Student: The target is RuvA from Salinibacter ruber, a subunit of the Holliday junction branch migration complex. Its site spans helices, neighbouring loops and part of a sheet, and the binder is an antibody Fv.

Target: MIDYVSGTLVDKTTDSALVDVNGLGYRVHVPTSTYKRLPDTDEEVTLHTYHYLREDDESLYGFATKAERTVFETMTGVSRVGPKLALSALSAMTPTELRDHVMEGDKSRLTQISGVGTKTADRLIVELRDRLADLDVLEDTSPLSGGSDARAEARADALEALTELGLSKADAERSIRQVLRDNAGIQSADELVRRALKADQE

Starting binder: VH: QVQLQESGPGLVRPSQTLSLTCTVSGYSISSDYYWSWVRQPPGRGLEWIGYIYYSGSTTYNPSLKSRVTMLRDTSKNQFSLRLSSVTAADTAVYYCARDDYYYTSGDTYDAFDIWGQGSLVTVSS VL: DIQMTQSPSSLSASVGDRVTITCRASQSISSYLNWYQQKPGKAPKLLIYAASSLQSGVPSRFSGSGSGTDFTFTISSLQPEDIATYYCQQDYDTPLTFGQGTKVEIK

The two are predicted to dock like this:
């Protein structure tokens, strides 16, 4: 079972990455959210992977965050949900958004996922509700490479700082998530805190 | 092996309620799948009426939604159709069907793989 | 609602002929398209699912192709037992909808 791949990014498309690992070229299928976080070709990349094996299908899927991989694994563990549908979901919304829509039974938002009609939305709600309840939503923005540790550390430090300033953990997480949605490249805890406090005003 | 059999009155008067039951043998209707009703007026095409998911969740064709109710009786392994305020336009062969799933090319696709034999219901004075 | 339009509405062909039926969706349905055969007095029978996948036990002379909005069903060599009405059906979104059917007869 291949849990991650780490190597040189040889090629990328909007839905795949070719990673050279010491002379072995791994073609890794990725959602759009992971494609957007890939470095330039010829740079180092590390992806969380899931080795999908069925009697008639063998593919390697890759994700920038563990939360995305967990969602993919959880979704493809449901008998009527395949990897194409799981990738479409992750391309359309964050792990947090997907969990929330499933918990709320929000069919209209789920049908916005490519390939998801009313029937499929019913399946997602029924089959995934209990499986996604414990998903750690703050970690879904923790990329593996290209300064990814700095971003994860900055978010953790900002969360701690905001809670020390009196925000609840839930409010702090929501504010940080909102700032990062608008400015995904921020790597400074001080900048995250400043923008989160500004967004929290009124 | 899984089998579906429709039962109910063959004649219903206008404005009354059409009631049909599908009895499933060889598989529990609460274990998996969508369980559907589909009808076909004589000499005409097929119209999906609605389904009940194994969880109990229902979805109906909007063209019939105000008049349709589907229920299940898990102790008898049956699901049923009630269509209220019928007219001659509701005269049809009524089929129950299982909506199975197939995995191919990295995704899942559904189709009606098992059908009952059909029950003709005539709406007439 | 997604409308499914079949063409032709009927056809007549000789044993051994290649028969082609088309089905068009009013919007993209990806490959969520099934084909059924219905013989007189019988329930429909699934032949093809996912636009092109042959159901177990169905003869290989039956095939399907297409994606998006335009789909084709083919009988490579028509047999006497293939006299039936054929329906396409989309399973992309509710309400689930069928084409009007194509009646196939032998000359």
């Amino acid at each position: 079972m291949i849990d991650y791949v780490s190597g040189t990014l040889v090629d990328k498309t909007t839905d795949s990455a070719l990673v050279d690992v010491n002379g072995l070229g791994y073609r890794v299928h990725v959602p759009t959210s992971t494609y957007k976080r890939l470095p330039d070709t010829d740079e180092e990349v590390t992806l969380h992977t899931y080795h999908y094996l069925r009697e008639d299908d063998e593919s390697l899927y890759g994700f920038a965050t563990k939360a995305e991989r967990t969602v993919f694994e959880t979704m493809t563990g449901v008998s009527r949900v395949g990897p194409k549908l799981a990738l479409s979901a992750l391309s359309a919304m964050t792990p947090t958004e997907l969990r929330d829509h499933v918990m709320e039974g929000d069919k209209s938002r789920l049908t916005q996922i490519s390939g998801v009609g009313t029937k499929t939305a019913d399946r997602l709600i029924v089959e995934l509700r209990d499986r996604l309840a414990d998903l750690d939503v703050l970690e879904d923005t923790s990329p593996l490479s290209g300064g990814s540790d700095a971003r994860a550390e900055a978010r953790a430090d900002a969360l701690e700082a905001l809670t020390e300033l009196g925000l609840s953990k839930a409010d702090a997480e929501r504010s940080i998530r909102q700032v990062l949605r608008d400015n995904a490249g921020i790597q400074s805890a001080d900048e995250l805190v400043r923008r989160a406090l500004k967004a929290d005003q009124e | 092996q899984v089998q579906l059999q429709e039962s109910g009155p063959g004649l219903v008067r206008p404005s009354q309620t059409l009631s049909l039951t599908c009895t499933v043998s060889g598989y529990s209707i609460s274990s998996d799948y969508y369980w559907s009703w589909v009808r076909q007026p004589p000499g005409r095409g097929l119209e999906w009426i609605g389904y009940i998911y194994y969880s109990g969740s229902t979805t109906y064709n909007p063209s019939l939604k105000s008049r349709v109710t589907m229920l299940r009786d898990t102790s008898k392994n049956q699901f049923s159709l009630r269509l209220s305020s019928v007219t001659a336009a509701d005269t049809a062969v009524y089929y129950c069907a299982r909506d199975d799933y197939y995995y191919t090319s990295g995704d899942t696709y559904d189709a009606f793989d098992i059908w009952g034999q059909g029950s003709l219901v005539t709406v007439s004075s | 609602d997604i409308q499914m339009t079949q063409s032709p509405s009927s056809l007549s062909a000789s044993v051994g002929d290649r028969v082609t039926i088309t089905c068009r969706a009013s919007q993209s349905i990806s490959s969520y398209l099934n084909w059924y055969q219905q013989k007189p007095g019988k329930a429909p029978k699934l032949l093809i699912y996912a636009a092109s996948s042959l159901q177990s036990g169905v003869p290989s002379r039956f095939s399907g192709s297409g994606s998006g909005t335009d789909f084709t069903f083919t009988i490579s060599s028509l047999q006497p037992e293939d006299i039936a009405t054929y329906y396409c059906q989309q399973d992309y979104d509710t309400p689930l909808t069928f084409g009007q059917g194509t009646k196939v007869e032998i000359k």

How do they meet?

Tutor: Every structure and outcome here is a prediction, with no binding measurement behind it. HC and LC mark the binder's heavy and light chains, each numbered sequentially; unprefixed residues are the target's. Initially, HC D99, HC D110 and LC D91 form salt bridges with K119, the HC CDR3 loop reaches R80 and K84, and HC CDR2 tyrosines meet E127.

Student: Briefly, what does HC Y51W/Y103F/S105W do to binding?

Tutor: It is predicted to impair it. HC W51 loses the tyrosine's hydrogen bond to D122, HC F103 loses those to Y52 and D57, and HC W105 only grazes K84. The missing hydroxyls may matter, but no edit is tested alone. The starting design stays.

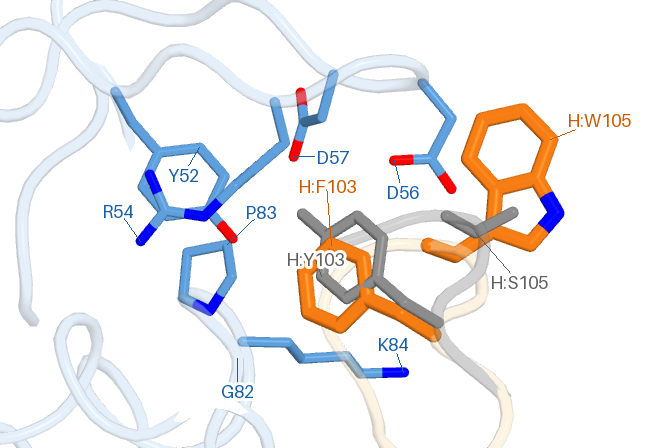
HC Y103F/S105W, old side chains gray and new ones orange, with target residues including Y52, D57 and K84 in blue. Only one of the repeated predictions is pictured each time, with dashes for its possible hydrogen bonds; the description keeps to bonds found in a majority of the models.

Student: If HC D107E/T108Y and LC D91H go in, is the complex more or less stable?

Tutor: Far more stable, by prediction, making this the best design so far. HC T108 contacts just R80; the tyrosine gives up a backbone hydrogen bond there but lies across R80, V81 and G82 and hydrogen-bonds to R54. LC H91 replaces a salt bridge to K119 with a hydrogen bond and packing, while HC E107 still rests against K84. A broad ring plausibly suits the exposed backbone around a glycine, though the credit belongs to the set.

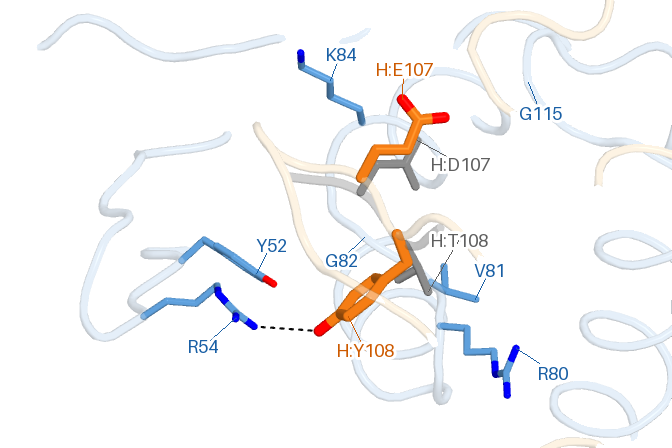
HC D107E/T108Y with target R54, R80, V81, G82 and K84.

Student: How does HC Y33W change binding?

Tutor: It erodes predicted binding and is dropped. Either ring only brushes R80. Neighbouring HC D32 gains hydrogen bonds to S79 and R80 but comes near the like-charged E127. Repulsion is possible, though the contacts give no clear explanation.

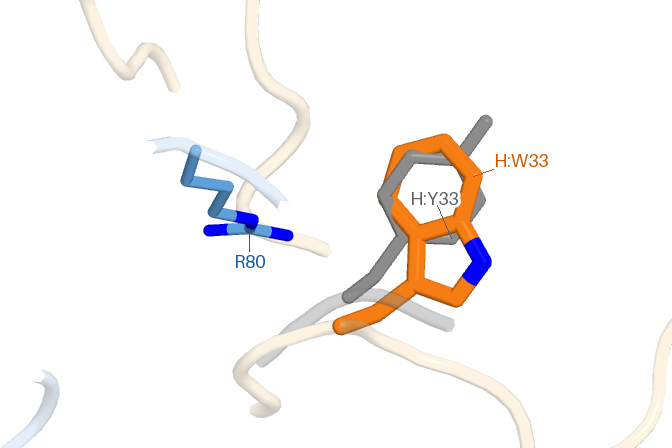
HC Y33W with target R80.

Student: What about HC G106T with LC D93K?

Tutor: Predicted binding is greatly impaired, so neither is kept. Beforehand, HC G106 bonds backbone to backbone with K84, and LC D93 bonds to the backbone of T118. The variant cannot be placed reliably, so its contacts are unknown. Threonine might distort a turn that needs glycine, or lysine might be repelled by this basic site.

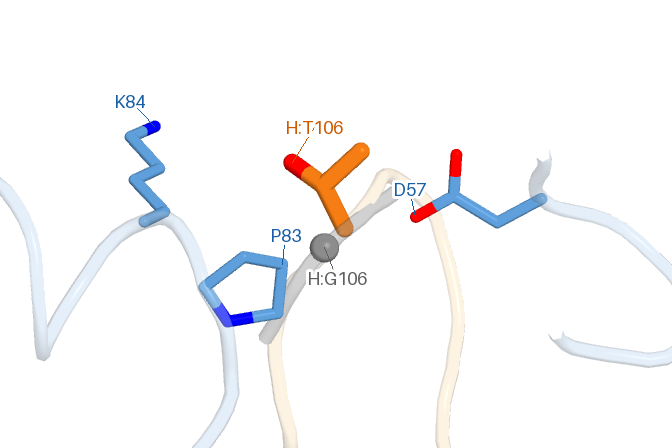
HC G106T with target D57, P83 and K84.

Student: Would HC T59Y/E107D make the complex more or less stable?

Tutor: About equally stable in the model, so the best design so far stands. HC Y59 reaches T118, where threonine only skims D122, and HC D107 adds a hydrogen bond to the L85 backbone. HC Y53 and HC Y54 lose their bonds to E127, perhaps cancelling those gains.

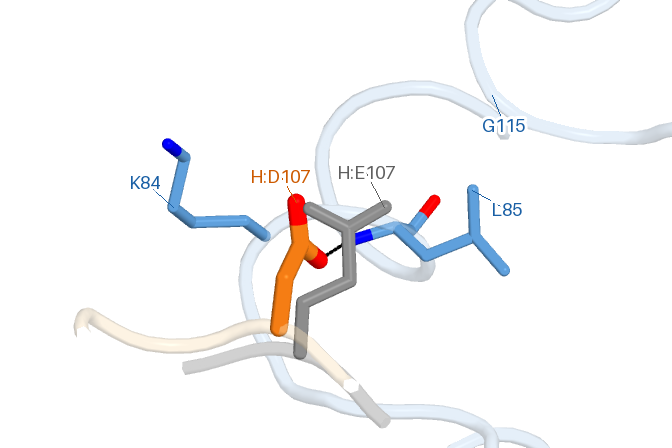
HC E107D with target K84, L85 and G115.

Student: How does HC E107D with LC Y32W change binding?

Tutor: It slightly boosts predicted binding, and both edits carry forward. The shorter aspartate again holds K84 and bonds to the L85 backbone, this time with no losses at E127. LC W32 trades a hydrogen bond to the G115 backbone for glancing contact with G115, T120 and R123. The L85 bond is a plausible contributor, but its effect is not isolated.

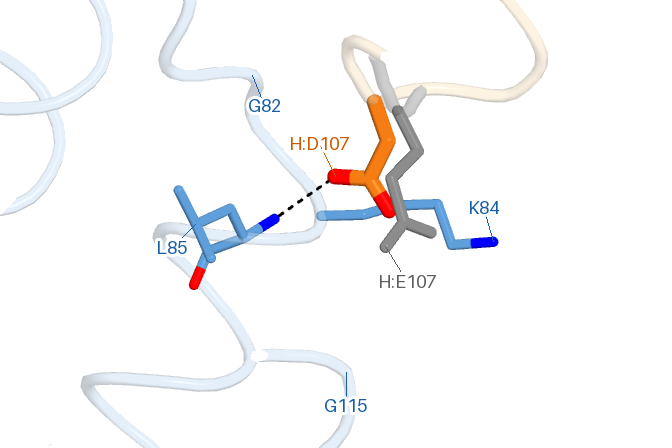
HC E107D with target G82, K84 and L85.

Student: Briefly, HC S31Y/T104E/S105G and binding?

Tutor: No appreciable effect is predicted, and the edits are left out. HC positions 31 and 104 make no lasting target contact before or after. HC G105 loses serine's backbone hydrogen bond to K84, while HC D99 gains a salt bridge with R80.

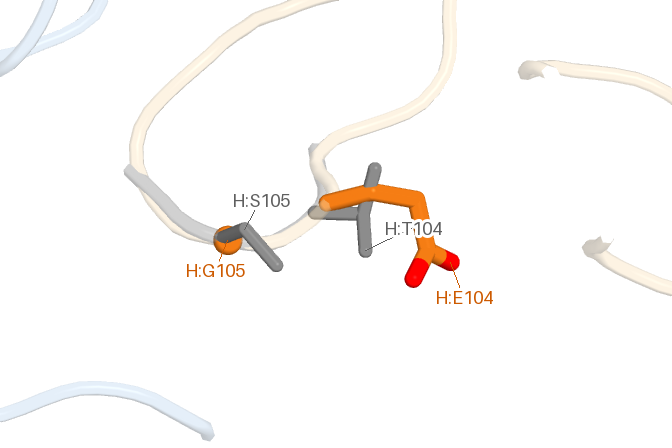
HC T104E/S105G, with no target residue near enough to draw.

Student: With HC Y34H/Y51K/Y54H and LC D93H/T94Y, is the complex more or less stable?

Tutor: Far less stable, the prediction says, and the set is discarded. The original HC tyrosines contact R80, K119 and E127, and both LC residues hydrogen-bond to T118. No dependable arrangement emerges for the variant. Stripping aromatic cover from K119 and putting a lysine beside it could be costly, but no single edit can be blamed.

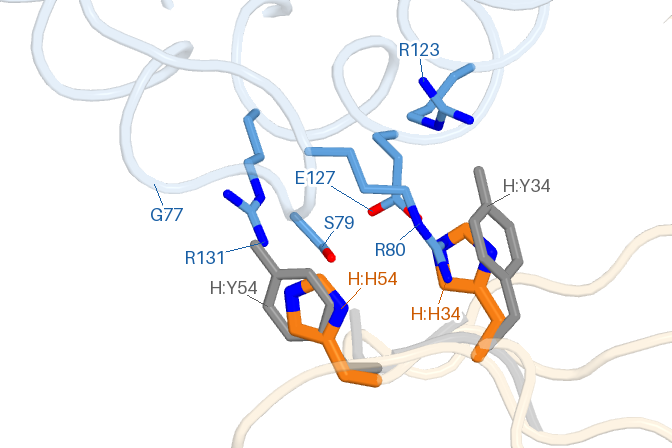
HC Y34H/Y54H, the old binder overlaid on the new pose, with target R80, R123 and E127.

Student: How does HC Y101W/S105G alter binding?

Tutor: It leaves predicted binding about as is and is not adopted. HC W101 leans on R80 as tyrosine does but lacks its hydrogen bond to S79, and HC G105 again loses the K84 bond. Neither bond appears essential.

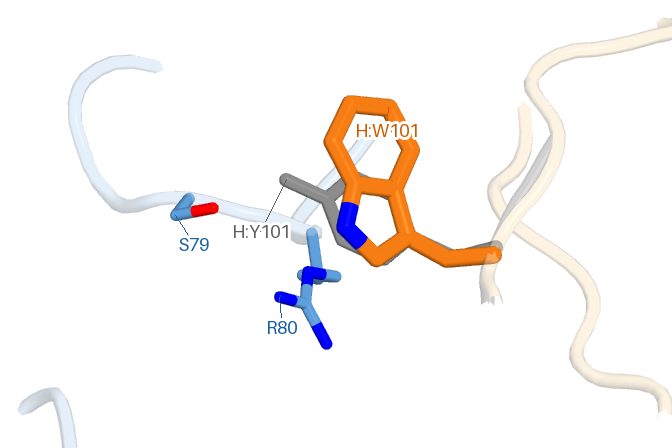
HC Y101W with target S79 and R80.

Student: What do HC S55R/S57H/S105G/Y109W and LC T94Y do to binding?

Tutor: They improve it slightly in the prediction, giving a new best design so far. The serines at HC 55 and 57 hardly reach V126; now HC R55 forms a salt bridge with E127 and HC H57 sits against V126. LC Y94 keeps its backbone bond to T118, loses threonine's side-chain bond, and lies along T118, K119 and D122, hydrogen-bonding to D122. HC G105 gives up its K84 bond, and HC 109 stays out of steady contact. Reaching the helix's acidic residues may be what helps.

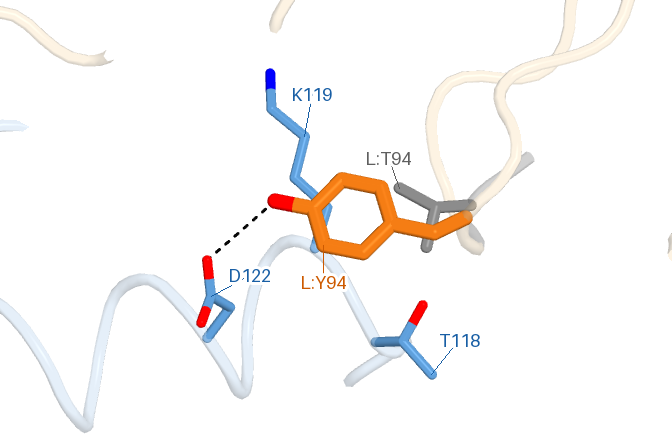
LC T94Y with target T118, K119 and D122.

Student: If HC T104E/D107N goes in, does the complex gain or lose stability?

Tutor: Its computed stability is about equal, so neither edit stays. HC 104 still has no settled contact. HC N107 keeps aspartate's contacts with K84 and the L85 backbone, suggesting that shape and hydrogen bonding matter more here than charge.

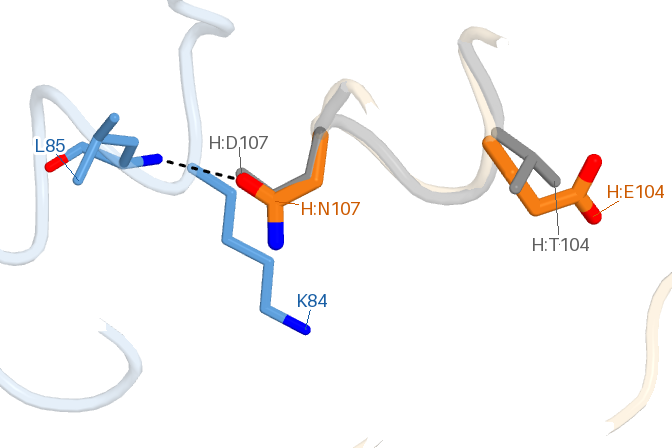
HC T104E/D107N with target K84 and L85.

Student: Explain briefly how HC T59N/T104E changes binding.

Tutor: Expected binding is much the same, and the variant is set aside. HC 59 loses its faint contact with D122, and HC 104 remains unengaged. Elsewhere, new contacts with R80 may offset losses that include the HC Y54 bond to E127.

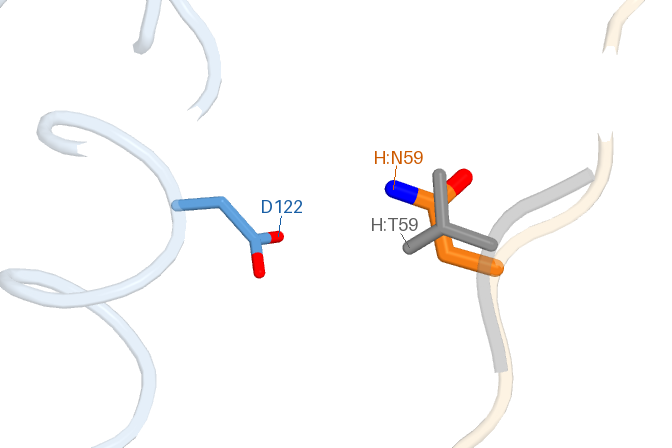
HC T59N with target D122.

Student: And LC W32N?

Tutor: No real effect on predicted binding, so tryptophan stays. Asparagine loses the light contacts with G115, T120 and R123, which suggests the large ring contributes little.

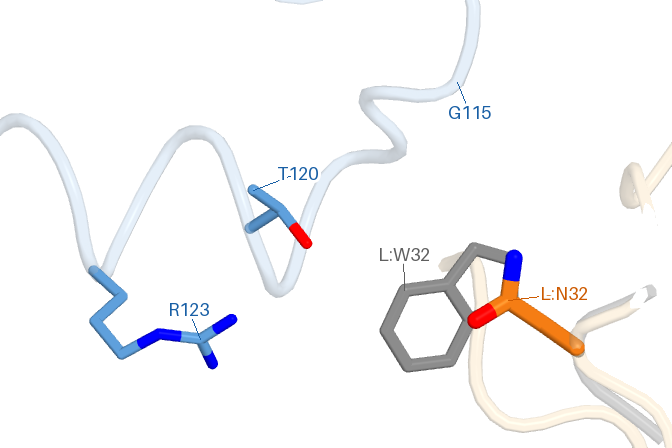
LC W32N with target G115, T120 and R123.

Student: Would HC H57S leave the complex more or less stable?

Tutor: About equally stable, as modelled, and histidine is retained. Serine scarcely reaches V126, but HC R55 now packs there and forms a salt bridge with D130, possibly compensating.

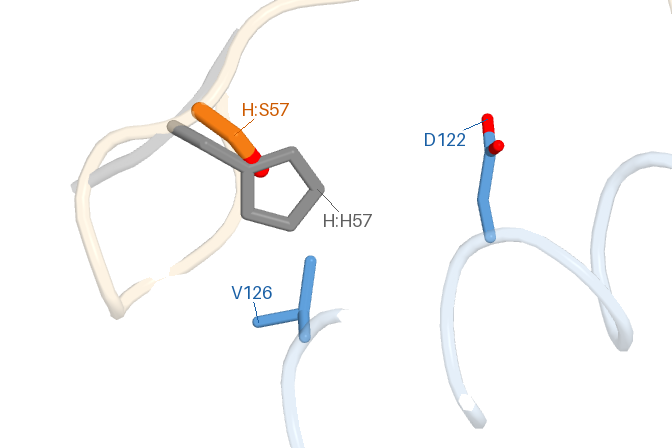
HC H57S with target D122 and V126.

Student: Which design is best overall?

Tutor: The one carrying HC S55R/S57H/S105G/T108Y/Y109W and LC Y32W/D91H/T94Y, with HC 107 back at aspartate. It is predicted to bind far better than the start, with a confidently modelled interface.

Final binder: VH: QVQLQESGPGLVRPSQTLSLTCTVSGYSISSDYYWSWVRQPPGRGLEWIGYIYYRGHTTYNPSLKSRVTMLRDTSKNQFSLRLSSVTAADTAVYYCARDDYYYTGGDYWDAFDIWGQGSLVTVSS VL: DIQMTQSPSSLSASVGDRVTITCRASQSISSWLNWYQQKPGKAPKLLIYAASSLQSGVPSRFSGSGSGTDFTFTISSLQPEDIATYYCQQHYDYPLTFGQGTKVEIK

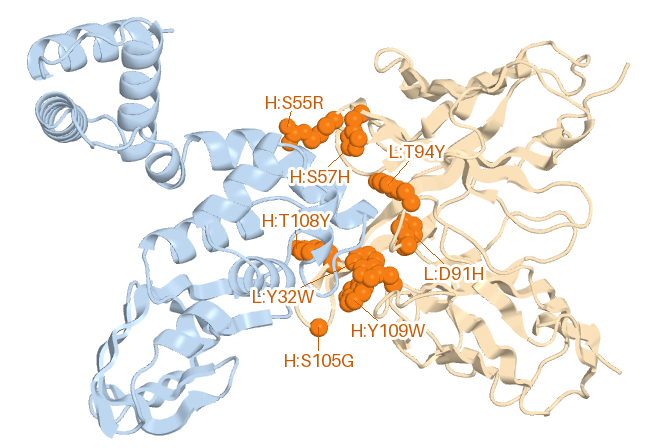
The whole final complex, target pale blue and binder pale orange, with side chains that differ from the start as orange spheres.

Student: What does this target want from a binder?

Tutor: The predictions favor acids and aromatic rings around its basic centre. HC D99 and HC D110 pair with R80 and K119, the latter also with R123, while HC Y34, HC Y51, HC Y101 and LC H91 pack against R80 or K119. The largest gain comes with the set that includes LC H91 and HC Y108, whose ring covers R80 to G82.

Near K84, they favor glycine at HC 106 and a short hydrogen-bond acceptor, aspartate or asparagine, at HC 107, with HC Y103 bonding to D57. Along the helix, they favor LC D93 at T118, LC Y94 reaching D122, and HC Y53, HC Y54 and HC R55 offering hydroxyls and positive charge to E127. HC 57, 59 and 104 and LC 32 appear tolerant.

They disfavor tryptophan at HC 33 and, with the caveat that these edits come in groups, removing the hydroxyls at HC 51 and 103, replacing several contacting tyrosines at once, branching at HC 106, or placing lysine near T118 and K119.